# Designing a nanobody against a DUF6979 family protein

The target is a DUF6979 family protein from Flavobacteriaceae.

Target sequence: MKEKISNYNKYGLAAKEATLMGGNPVESWGIAVKDFESKSAKIKGCPKNAFLGLCEAGLVKGIKPVSYFKRKRENLNKKYAIKAVELLALDSNLSKNELWKKVREELSIGEKEHNSQMDVVLALWDKKLIQLK

Starting nanobody, numbered sequentially along the chain: QVQLQESGGGLVQPGGSLRLSCTASESLSSILSMGWYRQISGKERELVARIILFAGLPDYSDSVKGRFTITRDNTKNTVYLQMNSLKRGDTAVYYCNARFKRNSKLQNIWGQGTQVTVSS

Predicted complex (target, then binder):
Amino acid sequence: MKEKISNYNKYGLAAKEATLMGGNPVESWGIAVKDFESKSAKIKGCPKNAFLGLCEAGLVKGIKPVSYFKRKRENLNKKYAIKAVELLALDSNLSKNELWKKVREELSIGEKEHNSQMDVVLALWDKKLIQLK
Amino acid sequence: QVQLQESGGGLVQPGGSLRLSCTASESLSSILSMGWYRQISGKERELVARIILFAGLPDYSDSVKGRFTITRDNTKNTVYLQMNSLKRGDTAVYYCNARFKRNSKLQNIWGQGTQVTVSS
């Protein structure tokens, strides 16, 4: 019997908190990270862009599916996050490491570490804050 | 069970265009993703294009980016692959694939395949 790893880092927690606040997710994310210990931690883009990418796609309960990015360009963090949601819908027992490995395989990414994007996805998934249409 | 009906293959000259269609027997809202794979003679089946239906997010192999476009029409339960600027190396059998969950089980369903031949 495989036990799912349930803990996620502070960026997963921030995504959960930002979702539960409701309203504008850009503003809610800023509130959720305001007390992080360093300026670099507060402005880290990878988990923020994964979260906002999920919001833009309409995959986060209670958040309007509109553009939250100023420019039209490919958001790789959104792509990673949405692929991760598909993979969790296929197999909800994936651990964080297994999930990222499968995202890399599906998107033909080489050996690369994620930068908290999977923590965001897993926190929202585990708290039932992801909605599929 | 979901069934897939493919159409649109055929013979075309280099530089030409074709549009493949794949119609699902069920609403696309019940399907997680659909895609097109191809098998070039003597090679393993490879990804061409896939769309994650709940997000409308397409993905393409590097060999077809900029030339092929995957789209959907929910009213017809159909996914299309527009293939432009076709090259002889695009000659293959093209298979539609759908991923969905039914009765808590993963389903991975393939079409019968349609031949695309690029030849002068």
């Amino acid at each position: 019997m495989k036990e799912k790893i349930s803990n996620y880092n502070k960026y997963g927690l921030a995504a959960k908190e930002a979702t539960l606040m409701g309203g504008n997710p850009v503003e809610s994310w800023g509130i959720a990270v305001k007390d992080f210990e360093s300026k670099s931690a507060k402005i880290k883009g990878c988990p923020k862009n994964a979260f906002l990418g999920l919001c833009e796609a309409g995959l986060v309960k209670g958040i309007k599916p509109v553009s939250y990015f100023k420019r039209k360009r490919e958001n790789l963090n959104k792509k990673y996050a949405i692929k991760a949601v598909e993979l969790l819908a296929l197999d909800s027992n994936l651990s964080k490491n297994e999930l990222w490995k499968k995202v890399r395989e599906e998107l033909s990414i080489g050996e690369k570490e994620h930068n908290s994007q999977m923590d965001v996805v897993l926190a929202l998934w585990d708290k039932k804050l992801i909605q599929l249409k | 069970q979901v069934q897939l009906q493919e159409s649109g293959g055929g013979l075309v000259q280099p530089g030409g265009s074709l549009r493949l269609s794949c119609t699902a027997s069920e609403s696309l809202s019940s399907i997680l993703s659909m895609g097109w794979y191809r098998q070039i003679s003597g090679k393993e089946r490879e990804l061409v294009a896939r769309i994650i239906l709940f997000a409308g997010l397409p993905d393409y192999s590097d060999s077809v980016k900029g030339r092929f476009t995957i789209t959907r029409d929910n009213t017809k339960n159909t996914v299309y692959l527009q293939m432009n600027s076709l090259k002889r190396g695009d000659t293959a059998v093209y298979y539609c694939n759908a991923r969905f969950k039914r009765n808590s089980k993963l389903q991975n369903i393939w079409g019968q395949g349609t031949q695309v031949t690029v030849s002068s």

All structures and binding effects here are computed rather than measured, and they may be mistaken.

## CDR1 and CDR3 beside target Ala89 and Leu90

Candidate 1 combines Leu32→Thr in the binder's CDR1 with Lys101→Met and Leu106→Phe in CDR3. Predicted affinity falls sharply relative to the incumbent, the best design so far, which here is the starting nanobody. In that design, Leu32 rests against target Ala89 and Leu90, Leu106 also meets Leu90, and Lys101 grazes Ala89. The candidate cannot be placed reliably on the target. A polar threonine or bulky phenylalanine may suit this hydrophobic patch poorly, but no single edit can be blamed.

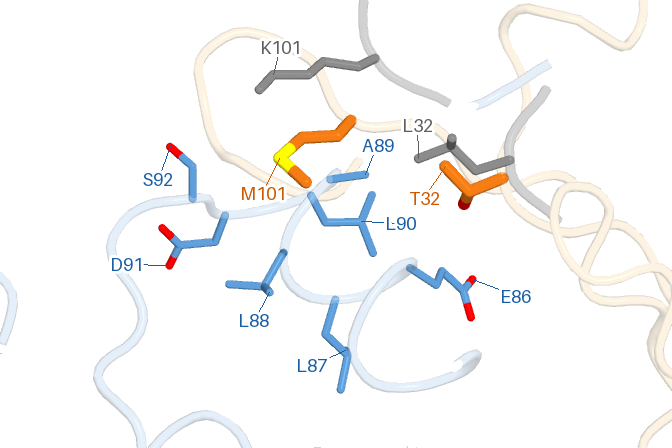
Lys101→Met and Leu32→Thr are overlaid on the incumbent's pose, with old side chains gray, new ones orange, and target residues, including Glu86, Ala89 and Leu90, blue. Only one of the repeated predictions is pictured each time, with dashes for its possible hydrogen bonds; the text follows the consensus of the predictions, so the two can differ.

Candidate 2 makes the single edit Lys101→Trp, which is expected to hurt greatly. The lysine only brushes target Ala89, yet with tryptophan no trustworthy binding arrangement emerges. A rigid ring may be harder to accommodate than a flexible, charged chain, although one faint contact explains little. The incumbent stays.

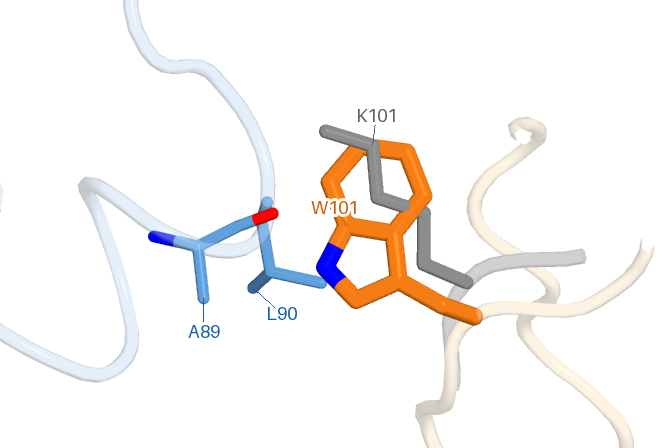
Lys101→Trp is overlaid on the incumbent's pose beside target Ala89 and Leu90.

## CDR2 and its neighbours along the target helix

Candidate 3 carries Ser33→Gly in CDR1 with Phe54→Tyr and Asp59→Asn in CDR2. Predicted affinity falls steeply, and none is kept. In the incumbent, Ser33 hydrogen-bonds to target Glu86, Phe54 nestles among target Leu59, Val85, Glu86 and Leu132, and Asp59 forms a salt bridge with target Lys79. The edits remove a hydroxyl, add one in largely hydrophobic surroundings, and neutralize a charge. Any could matter, and the candidate's placement is too uncertain to show its contacts.

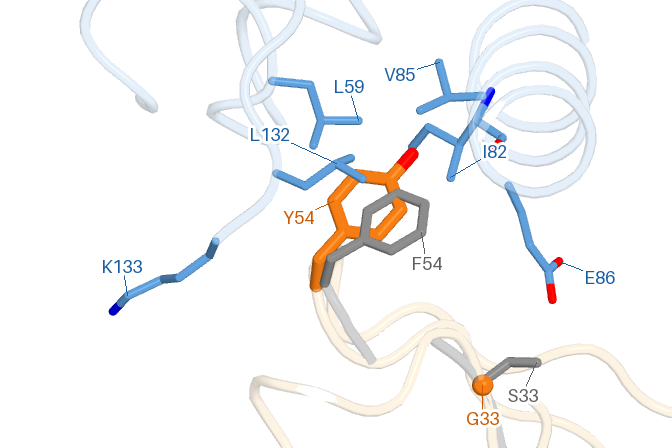
Phe54→Tyr and Ser33→Gly are overlaid on the incumbent's pose near target Leu59, Val85, Glu86 and Leu132.

In candidate 4, the edit is Arg50→Lys in CDR2, and predicted affinity falls. The arginine makes only marginal contact with target Lys83, and the lysine version has no dependable pose. Charge is conserved, so the contacts leave the loss unexplained. Arg50 stays.

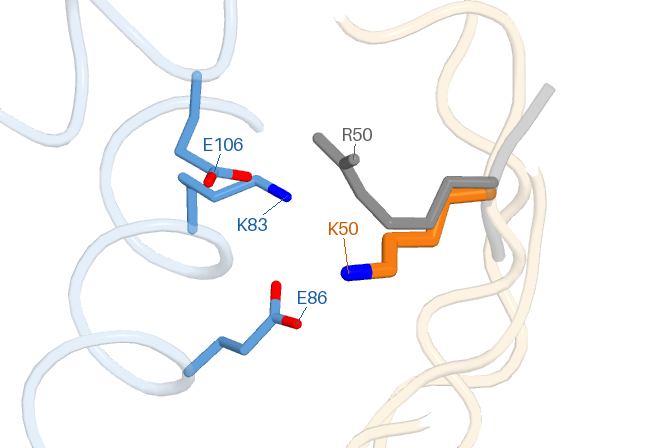
Arg50→Lys is shown with target Lys83, Glu86 and Glu106.

Candidate 5 combines Leu57→Phe in CDR2 with Phe100→Leu and Gln107→Leu in CDR3. Predicted affinity rises sharply, and all three edits enter the new incumbent. Where Leu57 touches only target Ile82, Phe57 also reaches target Lys78 and Lys79, whose long hydrocarbon stems can support an aromatic ring. Binder Leu100 now grazes target Leu90, while binder position 107 still makes no lasting contact. Elsewhere, binder Arg99 gains contact with Leu90, and Asp59 loses its packing against Lys79. The broader reach of Phe57 is a plausible cause, but this candidate does not isolate it.

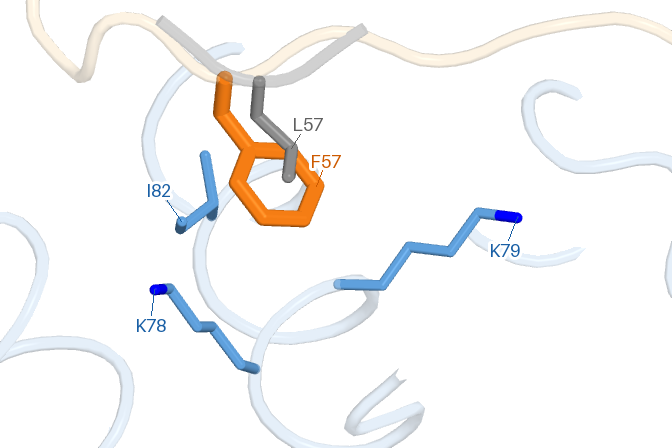
Leu57→Phe is shown with target Lys78, Lys79 and Ile82.

## Binder positions 32 and 56

Candidate 6 introduces Leu32→Val in CDR1. Predicted affinity is essentially unchanged, so the incumbent keeps leucine. Valine retains the contacts with target Ala89 and Leu90 and adds Glu86. Binder Ser33 also settles against Glu86, while binder Ala55 loses contact with target Ile82. These gains and losses may offset one another.

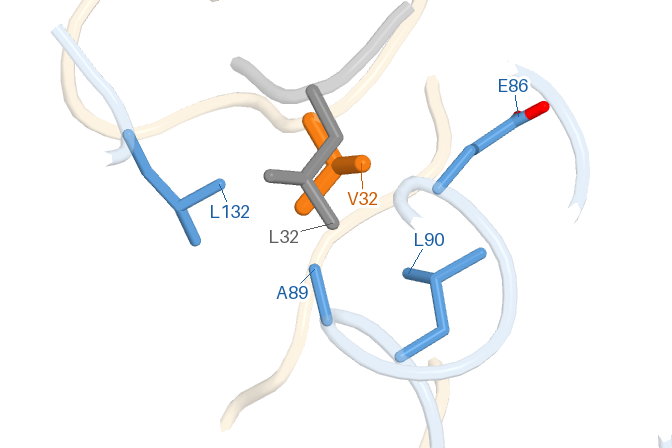
Leu32→Val is shown with target Glu86, Ala89, Leu90 and Leu132.

Gly56→Asn in CDR2, the edit in candidate 7, is expected to help and is carried forward. Neither residue touches the target consistently, so direct contacts do not explain the gain. Replacing flexible glycine might steady the loop that bears Phe54 and Phe57, but that is conjecture.

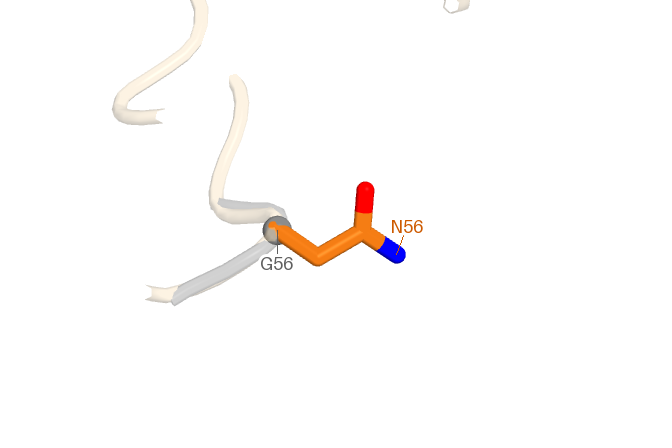
Gly56→Asn is shown with no target residue near enough to draw.

Candidate 8 repeats Leu32→Val, now with Asn56 present. This time predicted affinity rises, and Val32 joins the incumbent. The contact changes are the same as before: Val32 and Ser33 gain packing against target Glu86, and Ala55 leaves target Ile82. They therefore cannot explain the different outcome. An edit's value may depend on the rest of the binder, even on a residue in another loop.

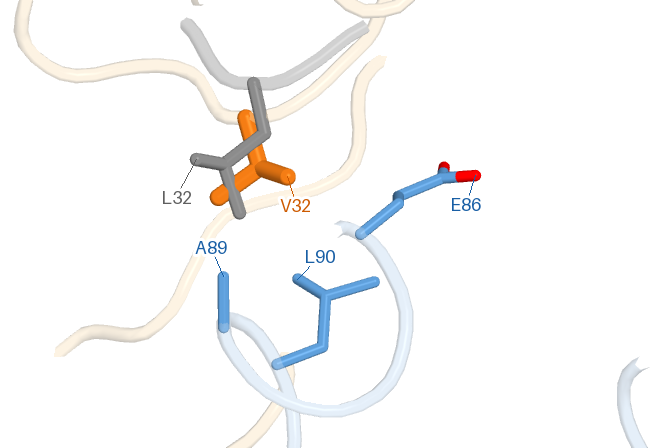
Leu32→Val is shown with target Glu86, Ala89 and Leu90.

## The aromatic side chains of CDR2

Candidate 9 makes the edit Phe57→Val. Predicted affinity falls far below the incumbent's, and Phe57 stays. The ring spans target Lys78, Lys79 and Ile82, whereas valine reaches only Ile82, as the original leucine does. This suggests that hydrophobicity alone is insufficient here and that the side chain must extend to the lysines.

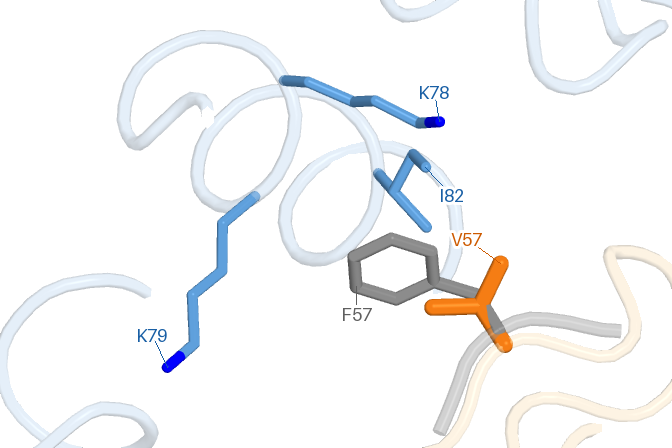
Phe57→Val is shown with target Lys78, Lys79 and Ile82.

With Phe54→Ala, candidate 10 shows a large fall in predicted affinity and is set aside. Alanine keeps contact with target Leu132 but gives up Leu59, Val85 and Glu86, while binder Ala55 regains target Ile82. A methyl group probably leaves bare much of the hydrophobic surface that the ring covers.

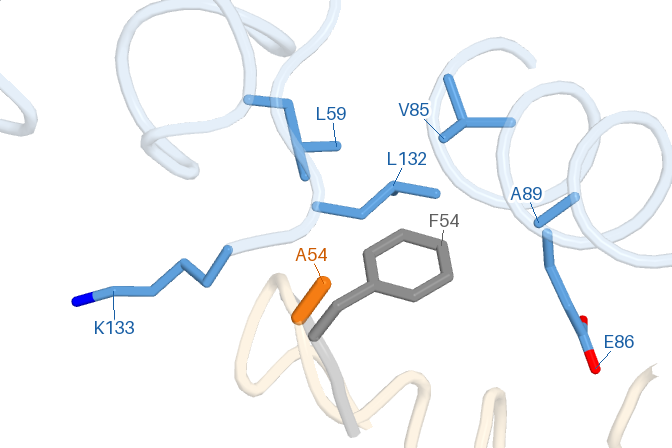
Phe54→Ala is shown among target residues including Leu59, Val85, Glu86 and Leu132.

## Around target Glu86 and Leu90

Candidate 11 carries Ser33→His in CDR1, which is expected to hurt severely and is not kept. Like serine, histidine lies against target Glu86 and hydrogen-bonds to it. However, binder Arg99 loses its salt bridge to Glu86, while binder Arg50 gains a salt bridge to target Glu106 and a hydrogen bond to its backbone. The larger ring seems to rearrange the surrounding charges unfavorably, even though its own contacts survive.

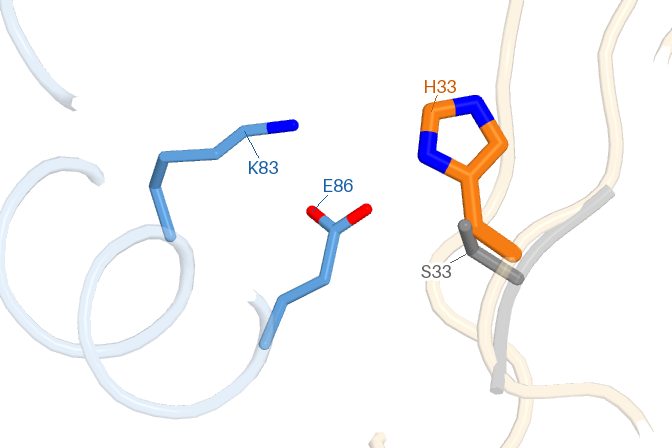
Ser33→His is shown with target Lys83 and Glu86.

In candidate 12, Val32→Ile leaves predicted affinity about level, and valine stays. Isoleucine keeps target Ala89 and Leu90 but loses Glu86, and binder Lys101 no longer rests on Leu90. Position 32 appears to tolerate several branched hydrophobic side chains, and its contact with Glu86 seems dispensable.

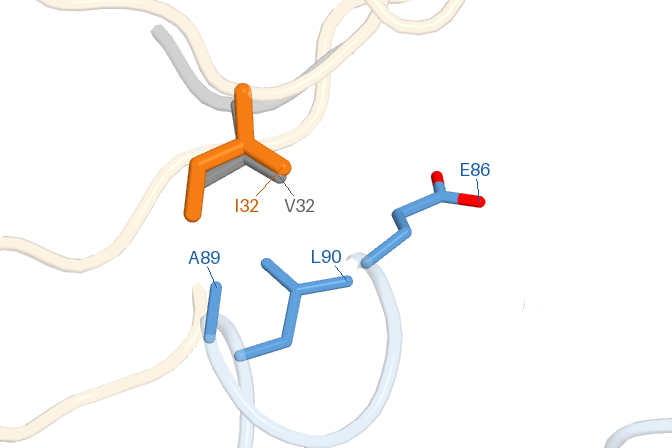
Val32→Ile is shown with target Glu86, Ala89 and Leu90.

Candidate 13 introduces Leu100→Tyr in CDR3. The edit is expected to make little difference, so the incumbent stands. Both side chains merely skim target Leu90, which probably gives the added ring and hydroxyl little to interact with.

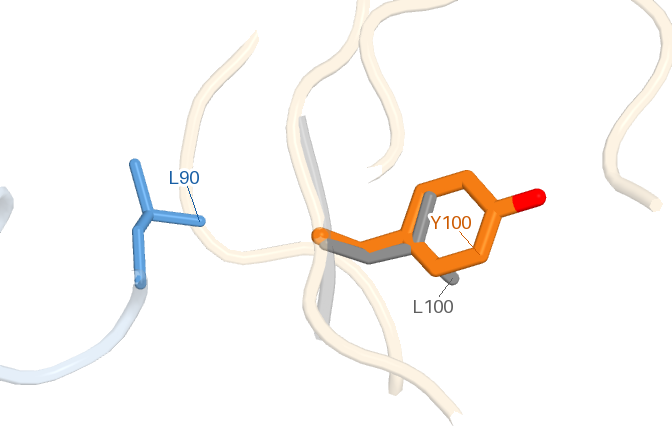
Leu100→Tyr is shown beside target Leu90.

The edit in candidate 14 is Arg99→Lys in CDR3. Predicted affinity falls, and arginine is retained. Arg99 forms salt bridges with target Glu86 and Glu106, despite lying near the positive target Lys83. Lysine avoids that like charge and keeps Glu106 and the contact with target Leu90, but it loses Glu86, which pairs with binder Arg50 instead. Arginine's broad guanidinium group appears better suited to spanning the glutamates than lysine's compact amino group.

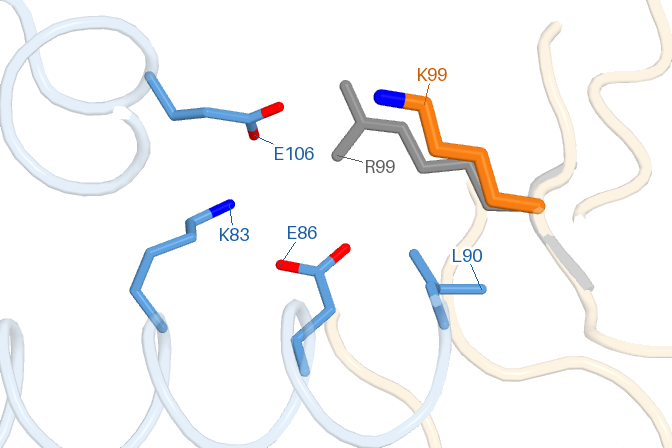
Arg99→Lys is shown with target Lys83, Glu86, Leu90 and Glu106.

## Hydrophobic contacts across the loops

Candidate 15 combines Val32→Pro, Arg50→Lys and Phe54→Ile. Together they are expected to hurt, and none is adopted. Pro32 retains target Leu90 but loses Glu86 and Ala89. Lys50 trades arginine's faint contacts for a salt bridge with Glu86, close to the like charge of target Lys83. Ile54 keeps target Val85 and Leu132 and adds a backbone-to-backbone hydrogen bond with Lys133, but loses Leu59 and Glu86. Lost packing may outweigh the new polar bonds, though each edit's share is unknown.

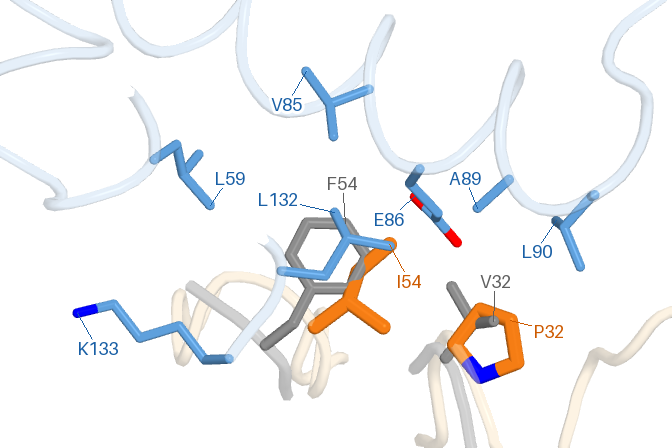
Phe54→Ile and Val32→Pro are shown near target Leu59, Val85, Glu86, Leu90, Leu132 and Lys133.

Candidate 16 carries Val32→Leu, Phe54→Pro and Phe57→Ile. Predicted affinity falls heavily, leaving the incumbent in place. No reliable complex is predicted, so the new contacts are unknown. The edits remove the rings that cover target Leu59 and Val85 on one side and Lys78 and Lys79 on the other, and proline may also distort CDR2. The outcome agrees with the single edits at positions 54 and 57.

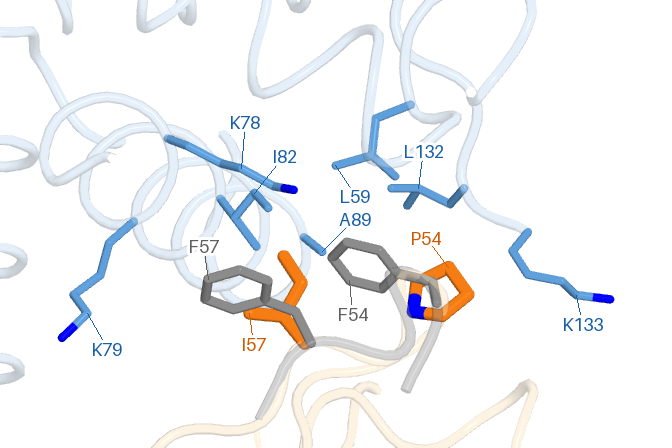
Phe54→Pro and Phe57→Ile are overlaid on the incumbent's pose near target Leu59, Lys78, Lys79, Ile82 and Leu132.

Candidate 17 makes the edit Leu106→Ala in the binder's CDR3. Predicted affinity holds roughly steady, and leucine stays. Alanine still contacts target Leu90, so leucine's extra carbons seem to contribute little.

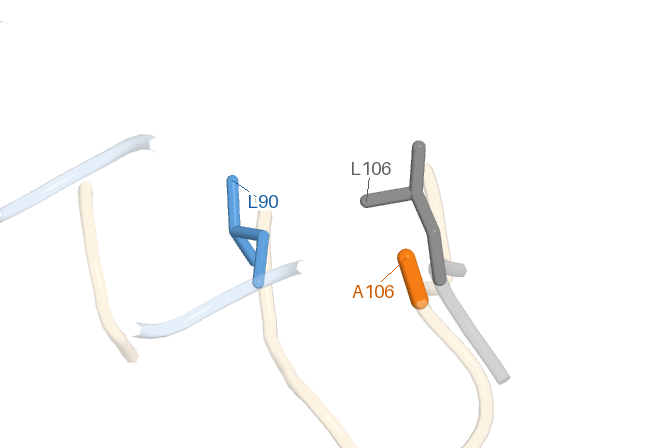
Leu106→Ala is shown beside target Leu90.

## The whole interface

The best design is candidate 8, which carries Leu32→Val, Gly56→Asn, Leu57→Phe, Phe100→Leu and Gln107→Leu. Its predicted affinity is far above that of the starting nanobody, and its interface is modelled with confidence.

Final sequence: QVQLQESGGGLVQPGGSLRLSCTASESLSSIVSMGWYRQISGKERELVARIILFANFPDYSDSVKGRFTITRDNTKNTVYLQMNSLKRGDTAVYYCNARLKRNSKLLNIWGQGTQVTVSS

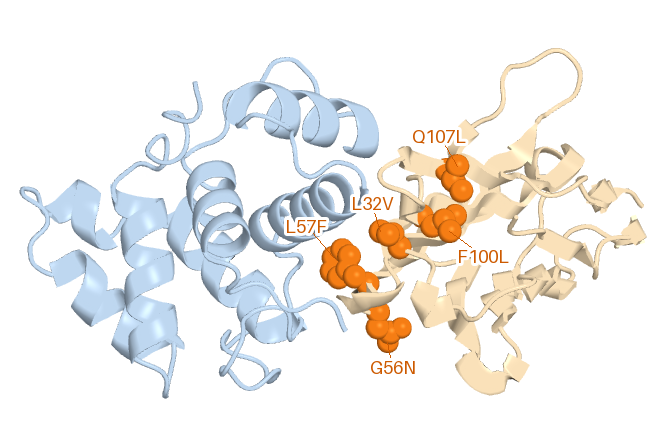
The final complex has the target in pale blue, the binder in pale orange, and side chains that differ from the start as orange spheres.

The predictions favor a binder with phenylalanines at positions 54 and 57. Phe54 covers target Leu59, Val85, Glu86 and Leu132, while Phe57 spans target Lys78, Lys79 and Ile82. They also favor a small hydrogen-bonding serine at 33, facing target Glu86, and an arginine at 99 that bridges Glu86 and Glu106. Position 32 suits a branched hydrophobic residue, such as valine or isoleucine, against target Ala89 and Leu90. Asparagine is preferred to glycine at 56, for reasons the contacts do not reveal.

Binder Ile52 lies along the target helix and Asp59 pairs with target Lys79, but neither is tested alone. There is some freedom at binder position 100, which accepts leucine or tyrosine, and at 106, which accepts leucine or alanine. The predictions argue against shrinking either CDR2 phenylalanine, placing histidine at 33 or tryptophan at 101, and exchanging arginine for lysine at 50 or 99.